The target is ribosomal silencing factor RsfS from Campylobacterota.

Target sequence (residues unprefixed): MQERIDNIVKILDDKKADFIETFDMQNKDYFVKFVVIATTMGERHALSLLDDLKTNLKNKGEEFLNIESSEEWTAIDLGDILIHLMSENYRQKYNIEDFLKTLNKDNKF

Starting antibody Fv (H: heavy, L: light, each numbered sequentially): VH: QVQLVQSGAEVKKPGASVKVSCKASGYTFTKYSIHWVRQAPGQGLEWMGYIFMNNGKTKYNEKFRGKATMTSDTSASTAYMELSSLRSDDTAVYYCARQPITPPGKFYWGQGTTVTVSS VL: DIVMTQSPSTLSASVGDRVTITCKASQDVYPYLAWYQQKPGKAPKLLISDADTLESGVPSRFSGSGSGTEFTLTISSLQPDDFATYFCQQSFSTPFTFGQGTKLEIK

The two are predicted to dock like this:
């Protein structure tokens, strides 16, 4: 797992995605094991990152189960890893980081 | 078109159990959550919990812990909720709702299942 | 638990009126707020997601605004079909919670 996450982060970083964060969800009530979030400069940048992820990760045996893309938000489902590529505006608006942290706290179980 | 179709109305005696079904279509089933929400007569809506269809993980509202059991059959695209040890105050309409995984957000609702518990 | 408080609980209005319903969250829920319309004997119908995004097929006289802890649903020109109960719901933190509802009645 960690090797796969490190590879994704390297691909995103090499193509100048900003504020790359990873979240370990393995012991949480969530549908994937890891989430990766990165900020993009715009739609063209997000599509370029997606193309690089496809090229590099498919060669390493990753399956792209679902891709949902819009001008400001691209979500990539690798089965056990979910990647969010978001504009700065959408990243601030939705604050998926804080949403995922609410799952990590488990509301005082 | 995303559709959630629930099983029909049920009339039960106190102490019985009931199992409500929720069949999803028009979406990739294993990559979403099914939520259960109840509405007692003349009351507001109460969230009961969810199940992630791809891994079977559940989270319950503490109010319903031990009362409700949520399960799934991924091959049939169907979620289930069983209510045990029924009491008259379990009389309500029970809704299933699907939450898309990306982005997290909006619920698509089933038509509801009326469960009536009376002596 | 995040408490969702709607106001008013009951609203009387006439066809053609502009109406506003408010929903206050006890904690920051970002844009993770939805507005629903419910008529007697029917499931809730989604009107607005993510605080301000109009659901496909919902009339443009409905609009949503707000973020954080305060949110509004506005009907710009009330129609006969709009008399119903309206609920807000947060989906930021479990347990996901609903406002107590606002019943919109004909004056």
């Amino acid at each position: 797992m960690q090797e796969r996450i490190d590879n994704i982060v390297k691909i995103l970083d090499d193509k100048k995605a900003d504020f790359i964060e990873t979240f370990d969800m393995q012991n949480k009530d969530y549908f994937v094991k890891f989430v990766v979030i990165a900020t993009t400069m715009g739609e063209r940048h997000a599509l370029s990152l997606l193309d690089d992820l496809k090229t590099n990760l498919k060669n390493k045996g990753e399956e792209f189960l679902n891709i949902e893309s819009s001008e400001e938000w691209t979500a990539i489902d690798l089965g056990d890893i979910l990647i969010h590529l978001m504009s700065e505006n959408y990243r601030q608006k939705y604050n998926i980081e804080d949403f995922l942290k609410t799952l990590n706290k488990d509301n005082k179980f | 078109q995303v559709q959630l179709v629930q099983s029909g109305a049920e009339v039960k005696k106190p102490g019985a159990s009931v199992k409500v079904s929720c069949k999803a279509s028009g979406y990739t089933f294993t990559k979403y959550s099914i939520h259960w929400v109840r509405q007692a007569p003349g009351q507001g809506l109460e969230w009961m919990g969810y199940i992630f269809m791809n891994n079977g993980k559940t989270k319950y509202n503490e109010k319903f812990r031990g009362k409700a059991t949520m399960t799934s059959d991924t091959s049939a695209s169907t979620a289930y909720m069983e209510l045990s040890s029924l009491r008259s105050d379990d009389t309500a309409v029970y809704y299933c709702a699907r939450q898309p995984i990306t982005p997290p957000g909006k619920f698509y609702w089933g038509q509801g299942t009326t469960v009536t518990v009376s002596s | 638990d995040i408490v969702m408080t709607q106001s008013p609980s009951t609203l009387s209005a006439s066809v053609g009126d502009r109406v506003t319903i408010t929903c206050k969250a006890s904690q920051d829920v970002y844009p993770y707020l939805a507005w629903y319309q419910q008529k007697p004997g029917k499931a809730p119908k989604l009107l607005i997601s993510d605080a301000d995004t109009l659901e496909s097929g919902v009339p443009s006289r409905f609009s949503g605004s707000g973020s954080g802890t305060e949110f509004t649903l506005t009907i710009s020109s009330l129609q006969p079909d709009d008399f119903a109960t309206y609920f807000c719901q947060q989906s930021f933190s479990t347990p996901f919670t609903f406002g107590q509802g606002t019943k919109l009645e004909i004056k």

All structures and binding effects described here come from computation, and none has been measured.

## Mutant 1

Q: H:Pro103, in CDR-H3, only grazes Trp73. What does swapping H:Pro103 to Arg do?

A: The mutant ranks better than the start and becomes the running best. Arginine lies against Trp73 and hydrogen-bonds to its backbone, probably helped by reach and donor groups that proline lacks. Elsewhere, H:Lys31 trades its Asp77 salt bridge for contacts with Asn66.

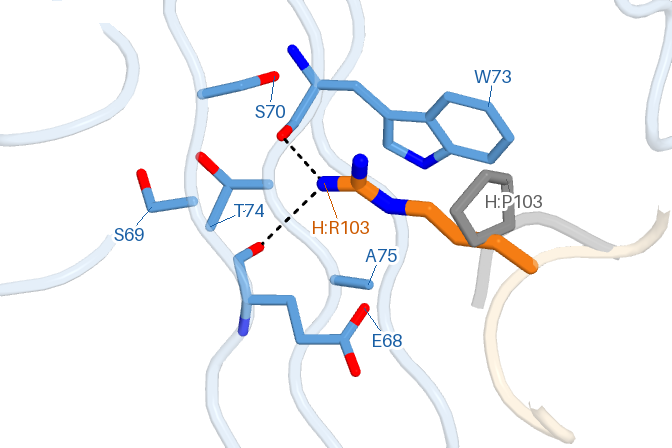
H:Pro103 to Arg near Glu68, Ser70 and Trp73, with the old side chain gray, the new one orange and target residues blue. These views use one predicted model apiece and draw its polar contacts as dashes; only those that persist from model to model count as bonds in the text.

## Mutant 2

Q: H:Phe52 rests on the target's Tyr30 and Phe31, and L:Pro31 on Lys93 and Tyr94. How do H:Phe52 to Trp and L:Pro31 to Val fare together?

A: Predicted affinity is lower. Both positions keep their partners, and tryptophan adds a hydrogen bond to the Asp29 backbone, so the local contacts do not explain the decline.

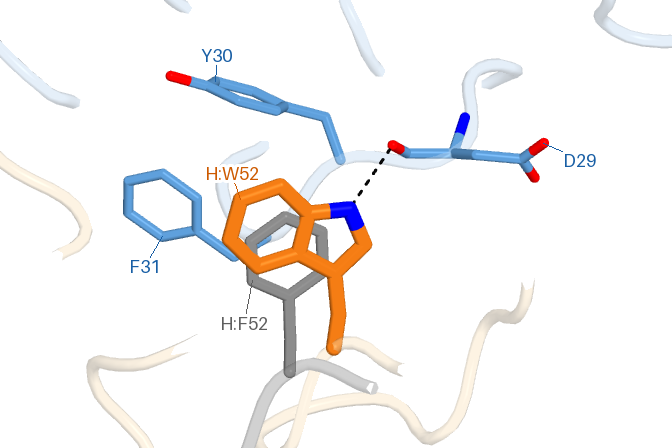
H:Phe52 to Trp beside target Asp29, Tyr30 and Phe31.

## Mutant 3

Q: L:Tyr30 packs against and hydrogen-bonds to Asn95 and Asp98, while H:Phe52 meets target Tyr30 and Phe31. What follows from H:Phe52 to Asn with L:Tyr30 to Asn?

A: The mutant ranks far worse, and no reliable binding arrangement emerges. Losing aromatic surface in both patches is a plausible cause, but the swaps cannot be judged separately.

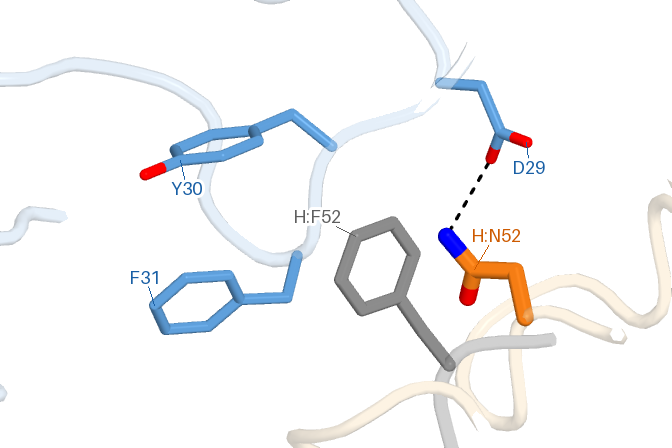
H:Phe52 to Asn beside target Asp29, Tyr30 and Phe31.

## Mutant 4

Q: H:Arg103 holds Trp73, and L:Tyr30 engages Asn95 and Asp98. What about H:Arg103 to Asn plus L:Tyr30 to Phe?

A: This is a far poorer predicted binder, with uncertain placement on the target. Asparagine lacks arginine's reach and phenylalanine lacks tyrosine's hydroxyl; either loss could matter.

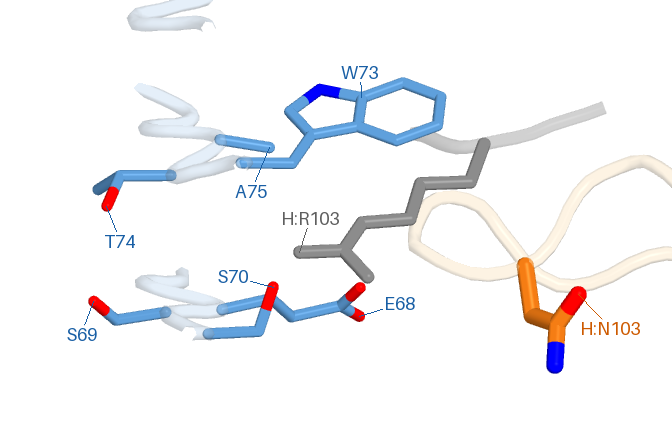
H:Arg103 to Asn, overlaid on the earlier design's pose, near Ser70 and Trp73.

## Mutant 5

Q: H:Pro104 sits against Ile96 and Phe99, and L:Tyr30 against Asn95 and Asp98. How does the design respond to H:Pro104 to Asp and L:Tyr30 to Asp?

A: Predicted affinity is far lower, and the complex cannot be modelled with confidence. Carboxylates probably suit neither the hydrophobic patch nor the neighborhood of acidic Asp98.

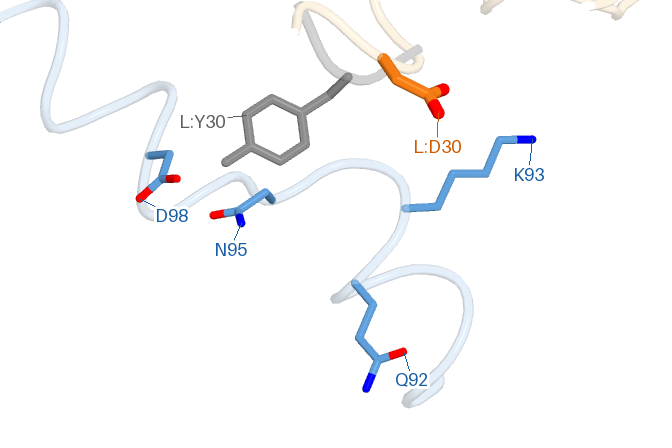
L:Tyr30 to Asp, overlaid on the earlier design's pose, near Asn95 and Asp98.

## Mutant 6

Q: H:Phe52 touches target Tyr30 and Phe31, L:Phe92 covers Asp98, Phe99 and Thr102, and L:Ser93 meets Thr102. What comes of H:Phe52 to Gly, L:Phe92 to Pro and L:Ser93 to Thr?

A: The combination ranks far worse and finds no dependable pose. Removing both rings likely costs packing, and glycine and proline may also reshape the loops.

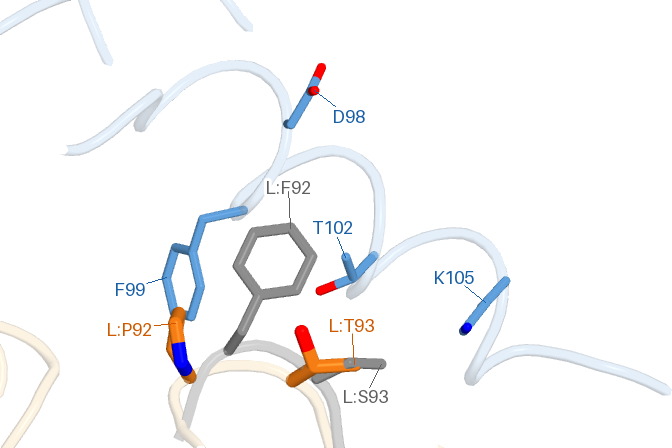
L:Phe92 to Pro and L:Ser93 to Thr, overlaid on the earlier design's pose, near Asp98, Phe99 and Thr102.

## Mutant 7

Q: L:Tyr30 hydrogen-bonds to Asn95 and Asp98, and L:Thr94 to Asp106. What happens with L:Tyr30 to Glu and L:Thr94 to Asp?

A: A far poorer predicted binder results, with no trustworthy geometry. Each swap puts an acid where the partner was an aspartate, suggesting charge repulsion.

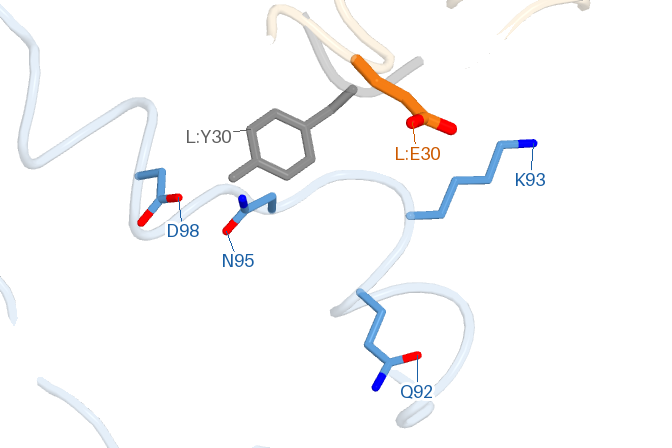
L:Tyr30 to Glu near Asn95 and Asp98.

## Mutant 8

Q: H:Arg103 contacts Trp73, L:Asp50 hydrogen-bonds to Tyr94, and L:Ser93 touches Thr102. How do H:Arg103 to Tyr, L:Asp50 to Val and L:Ser93 to His compare with the running best?

A: The modelled interface deteriorates sharply. Tyrosine still leans on Trp73 and valine meets Lys93 and Tyr94, but neither keeps the old hydrogen bond, and histidine has no lasting partner. Packing alone may not replace those polar links.

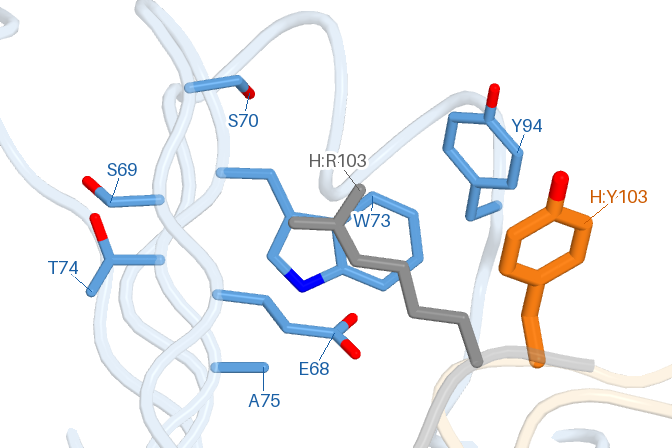
H:Arg103 to Tyr near Glu68, Trp73 and Tyr94.

## Mutant 9

Q: H:Tyr50 hydrogen-bonds to the Asp29 backbone, H:Phe52 lies on target Tyr30 and Phe31, and H:Arg103 holds Trp73. What do H:Tyr50 to His, H:Phe52 to Tyr and H:Arg103 to Gly yield?

A: The mutant ranks worse. The new tyrosine keeps the packing and bonds to the Asp29 backbone, but histidine and glycine make no stable contact, which probably outweighs that gain.

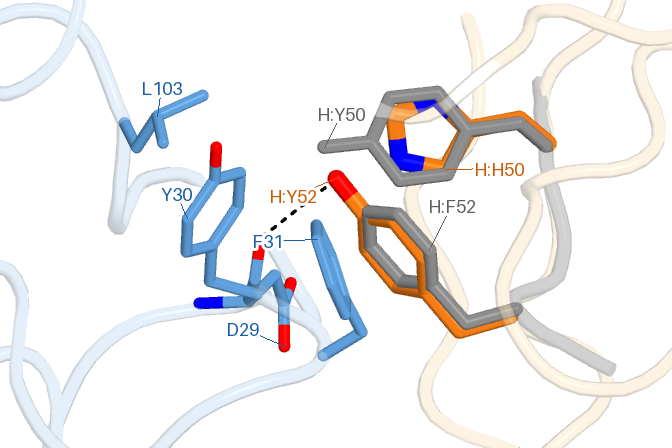
H:Phe52 to Tyr and H:Tyr50 to His near target Asp29, Tyr30 and Phe31.

## Mutant 10

Q: H:Arg103 hydrogen-bonds to the Trp73 backbone, and L:Asp50 to Tyr94. Where do H:Arg103 to Asn and L:Asp50 to Ile lead?

A: Predicted affinity is much lower. Asparagine merely brushes Trp73 and Tyr94, while isoleucine packs against Lys93 and Tyr94. The same hydrogen bonds vanish as in mutant 8, suggesting that at least one matters.

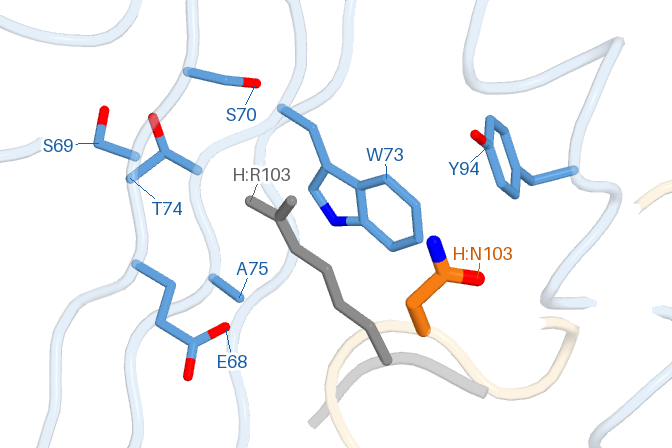
H:Arg103 to Asn near Ser70, Trp73 and Tyr94.

## Mutant 11

Q: L:Tyr30 both packs against and hydrogen-bonds to Asn95 and Asp98. What does L:Tyr30 to Gln do alone?

A: It makes a poorer predicted binder. Glutamine keeps a hydrogen bond to Asp98 but loses the Asn95 bond and the packing on both residues. This site appears to need the ring's broad surface as well as a polar tip.

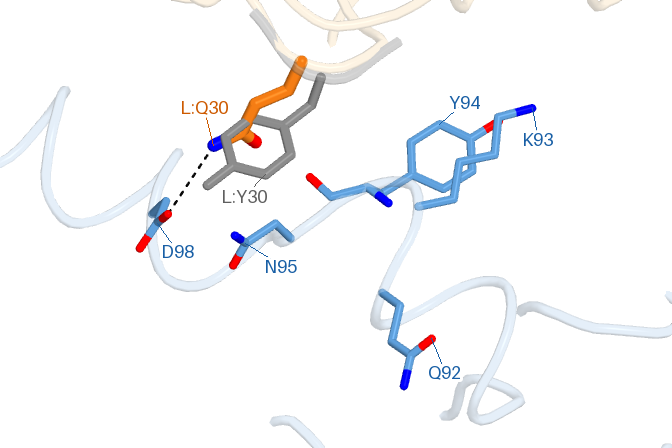
L:Tyr30 to Gln near Asn95 and Asp98.

## Mutant 12

Q: H:Lys31 touches and hydrogen-bonds to Asn66, while H:Phe52 rests on target Tyr30 and Phe31. How do H:Lys31 to Thr and H:Phe52 to Leu fare?

A: The modelled interface improves, and both swaps join H:Arg103 in the running best. Threonine meets Phe31 and hydrogen-bonds to Asp77, and leucine keeps both aromatic partners. H:Ser33 also reaches Phe31, and H:Ile101 reaches Leu82. Smaller side chains may let the loops settle closer, though neither swap can take sole credit.

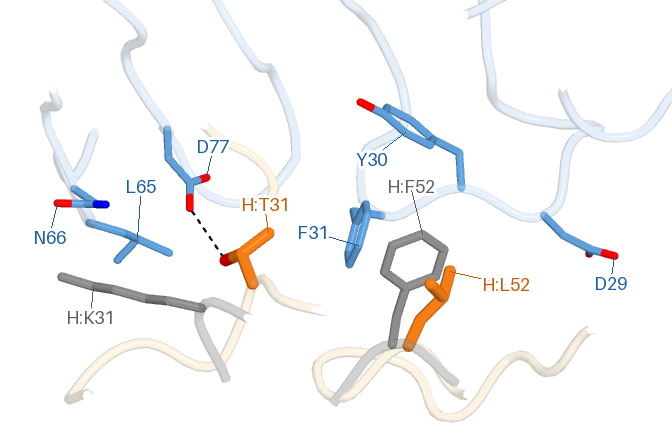
H:Phe52 to Leu and H:Lys31 to Thr near target Tyr30, Phe31, Asn66 and Asp77.

## Mutant 13

Q: H:Asn55 and H:Lys57 hydrogen-bond to the target backbone at Tyr30 and Lys28, respectively, and H:Ile101 contacts Phe31 and Leu82. What follows from H:Asn55 to Leu, H:Lys57 to Asp and H:Ile101 to Leu?

A: The mutant ranks far worse. Both leucines touch Phe31, but aspartate disengages and the Leu82 contact disappears. Both backbone bonds go, as does that of H:Asn54 to Phe31, probably loosening the hold on this target loop.

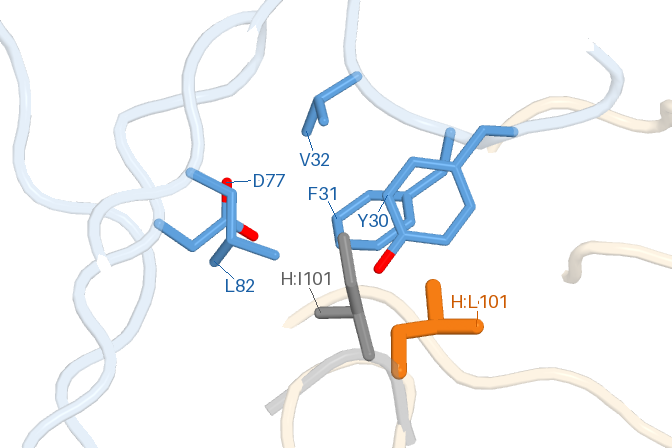
H:Ile101 to Leu near Phe31, Val32 and Leu82.

## Mutant 14

Q: H:Phe29 lies on Leu65 and Asn66, H:Lys57 engages Lys28 and Asp29, and L:Pro31 meets Lys93 and Tyr94. What comes of H:Phe29 to Lys, H:Lys57 to Arg and L:Pro31 to Ala?

A: Predicted affinity is higher, and all three swaps enter the running best. Lysine only skims Leu65, while arginine preserves the earlier contacts. Alanine keeps its packing and adds a backbone-to-backbone hydrogen bond with Lys93. Replacing proline frees a backbone NH, which may help, but this swap is not tested alone.

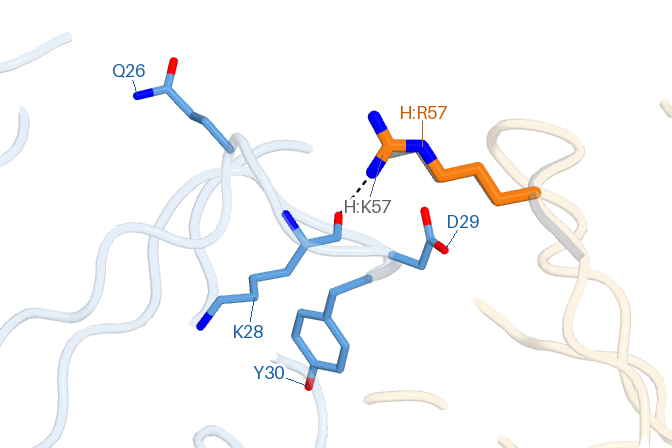
H:Lys57 to Arg near Lys28 and Asp29.

## Mutant 15

Q: H:Asn54 and H:Arg57 hydrogen-bond to the backbone at Phe31 and Lys28, respectively, and L:Asp50 rests on Tyr94. What about H:Asn54 to Leu, H:Arg57 to His and L:Asp50 to Glu?

A: The modelled interface deteriorates greatly. Glutamate reaches Trp73, Tyr90 and Tyr94 and hydrogen-bonds to Tyr90, but leucine scarcely meets Gly79 and histidine has no steady partner. H:Asn55 loses its backbone bond too, so the weakened CDR-H2 network is the likely cause.

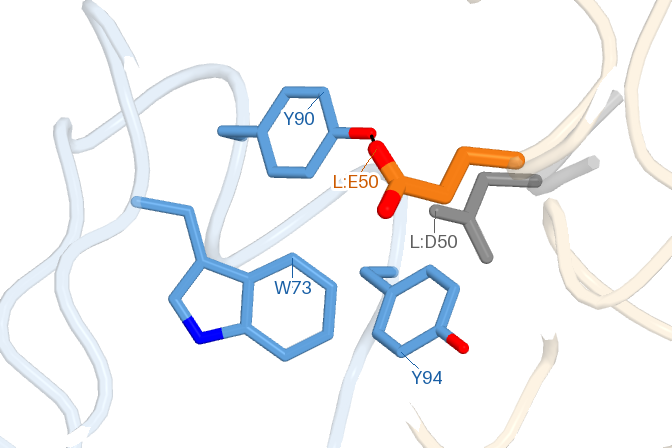
L:Asp50 to Glu near Trp73, Tyr90 and Tyr94.

## What the predictions favor

The overall best is mutant 14, which ranks far better than the start and has a confidently predicted interface. It carries H:Phe29 to Lys, H:Lys31 to Thr, H:Phe52 to Leu, H:Lys57 to Arg, H:Pro103 to Arg and L:Pro31 to Ala.

Final sequence: VH: QVQLVQSGAEVKKPGASVKVSCKASGYTKTTYSIHWVRQAPGQGLEWMGYILMNNGRTKYNEKFRGKATMTSDTSASTAYMELSSLRSDDTAVYYCARQPITRPGKFYWGQGTTVTVSS VL: DIVMTQSPSTLSASVGDRVTITCKASQDVYAYLAWYQQKPGKAPKLLISDADTLESGVPSRFSGSGSGTEFTLTISSLQPDDFATYFCQQSFSTPFTFGQGTKLEIK

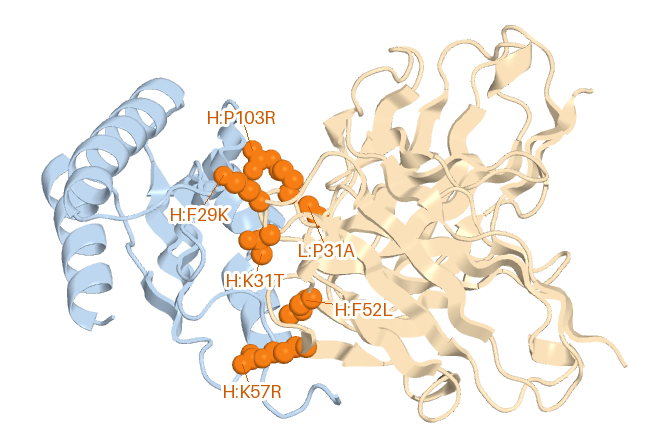
The final complex, with the target pale blue, the binder pale orange and side chains that differ from the start as orange spheres.

The clearest preferences come from single swaps: a long hydrogen-bond donor, H:Arg103, beside Trp73, and a polar aromatic, L:Tyr30, against Asn95 and Asp98.

The rest is inferred from grouped swaps and modelled contacts. Around target Phe31, the predictions favor compact or aliphatic packing from H:Thr31, H:Leu52 and H:Ile101, with H:Asn54, H:Asn55 and a long basic residue at H:57 bonding to the loop's backbone. On the light chain, they favor small L:Ala31 and acidic L:Asp52 at Lys93, L:Tyr32 and L:Asp50 at Tyr94, and aromatic L:Phe92 over Phe99.

They disfavor acids facing the target's aspartates or its Ile96 and Phe99 patch, loss of the light chain's contacting rings, and hydrophobic replacements for side chains that hydrogen-bond to the target's backbone.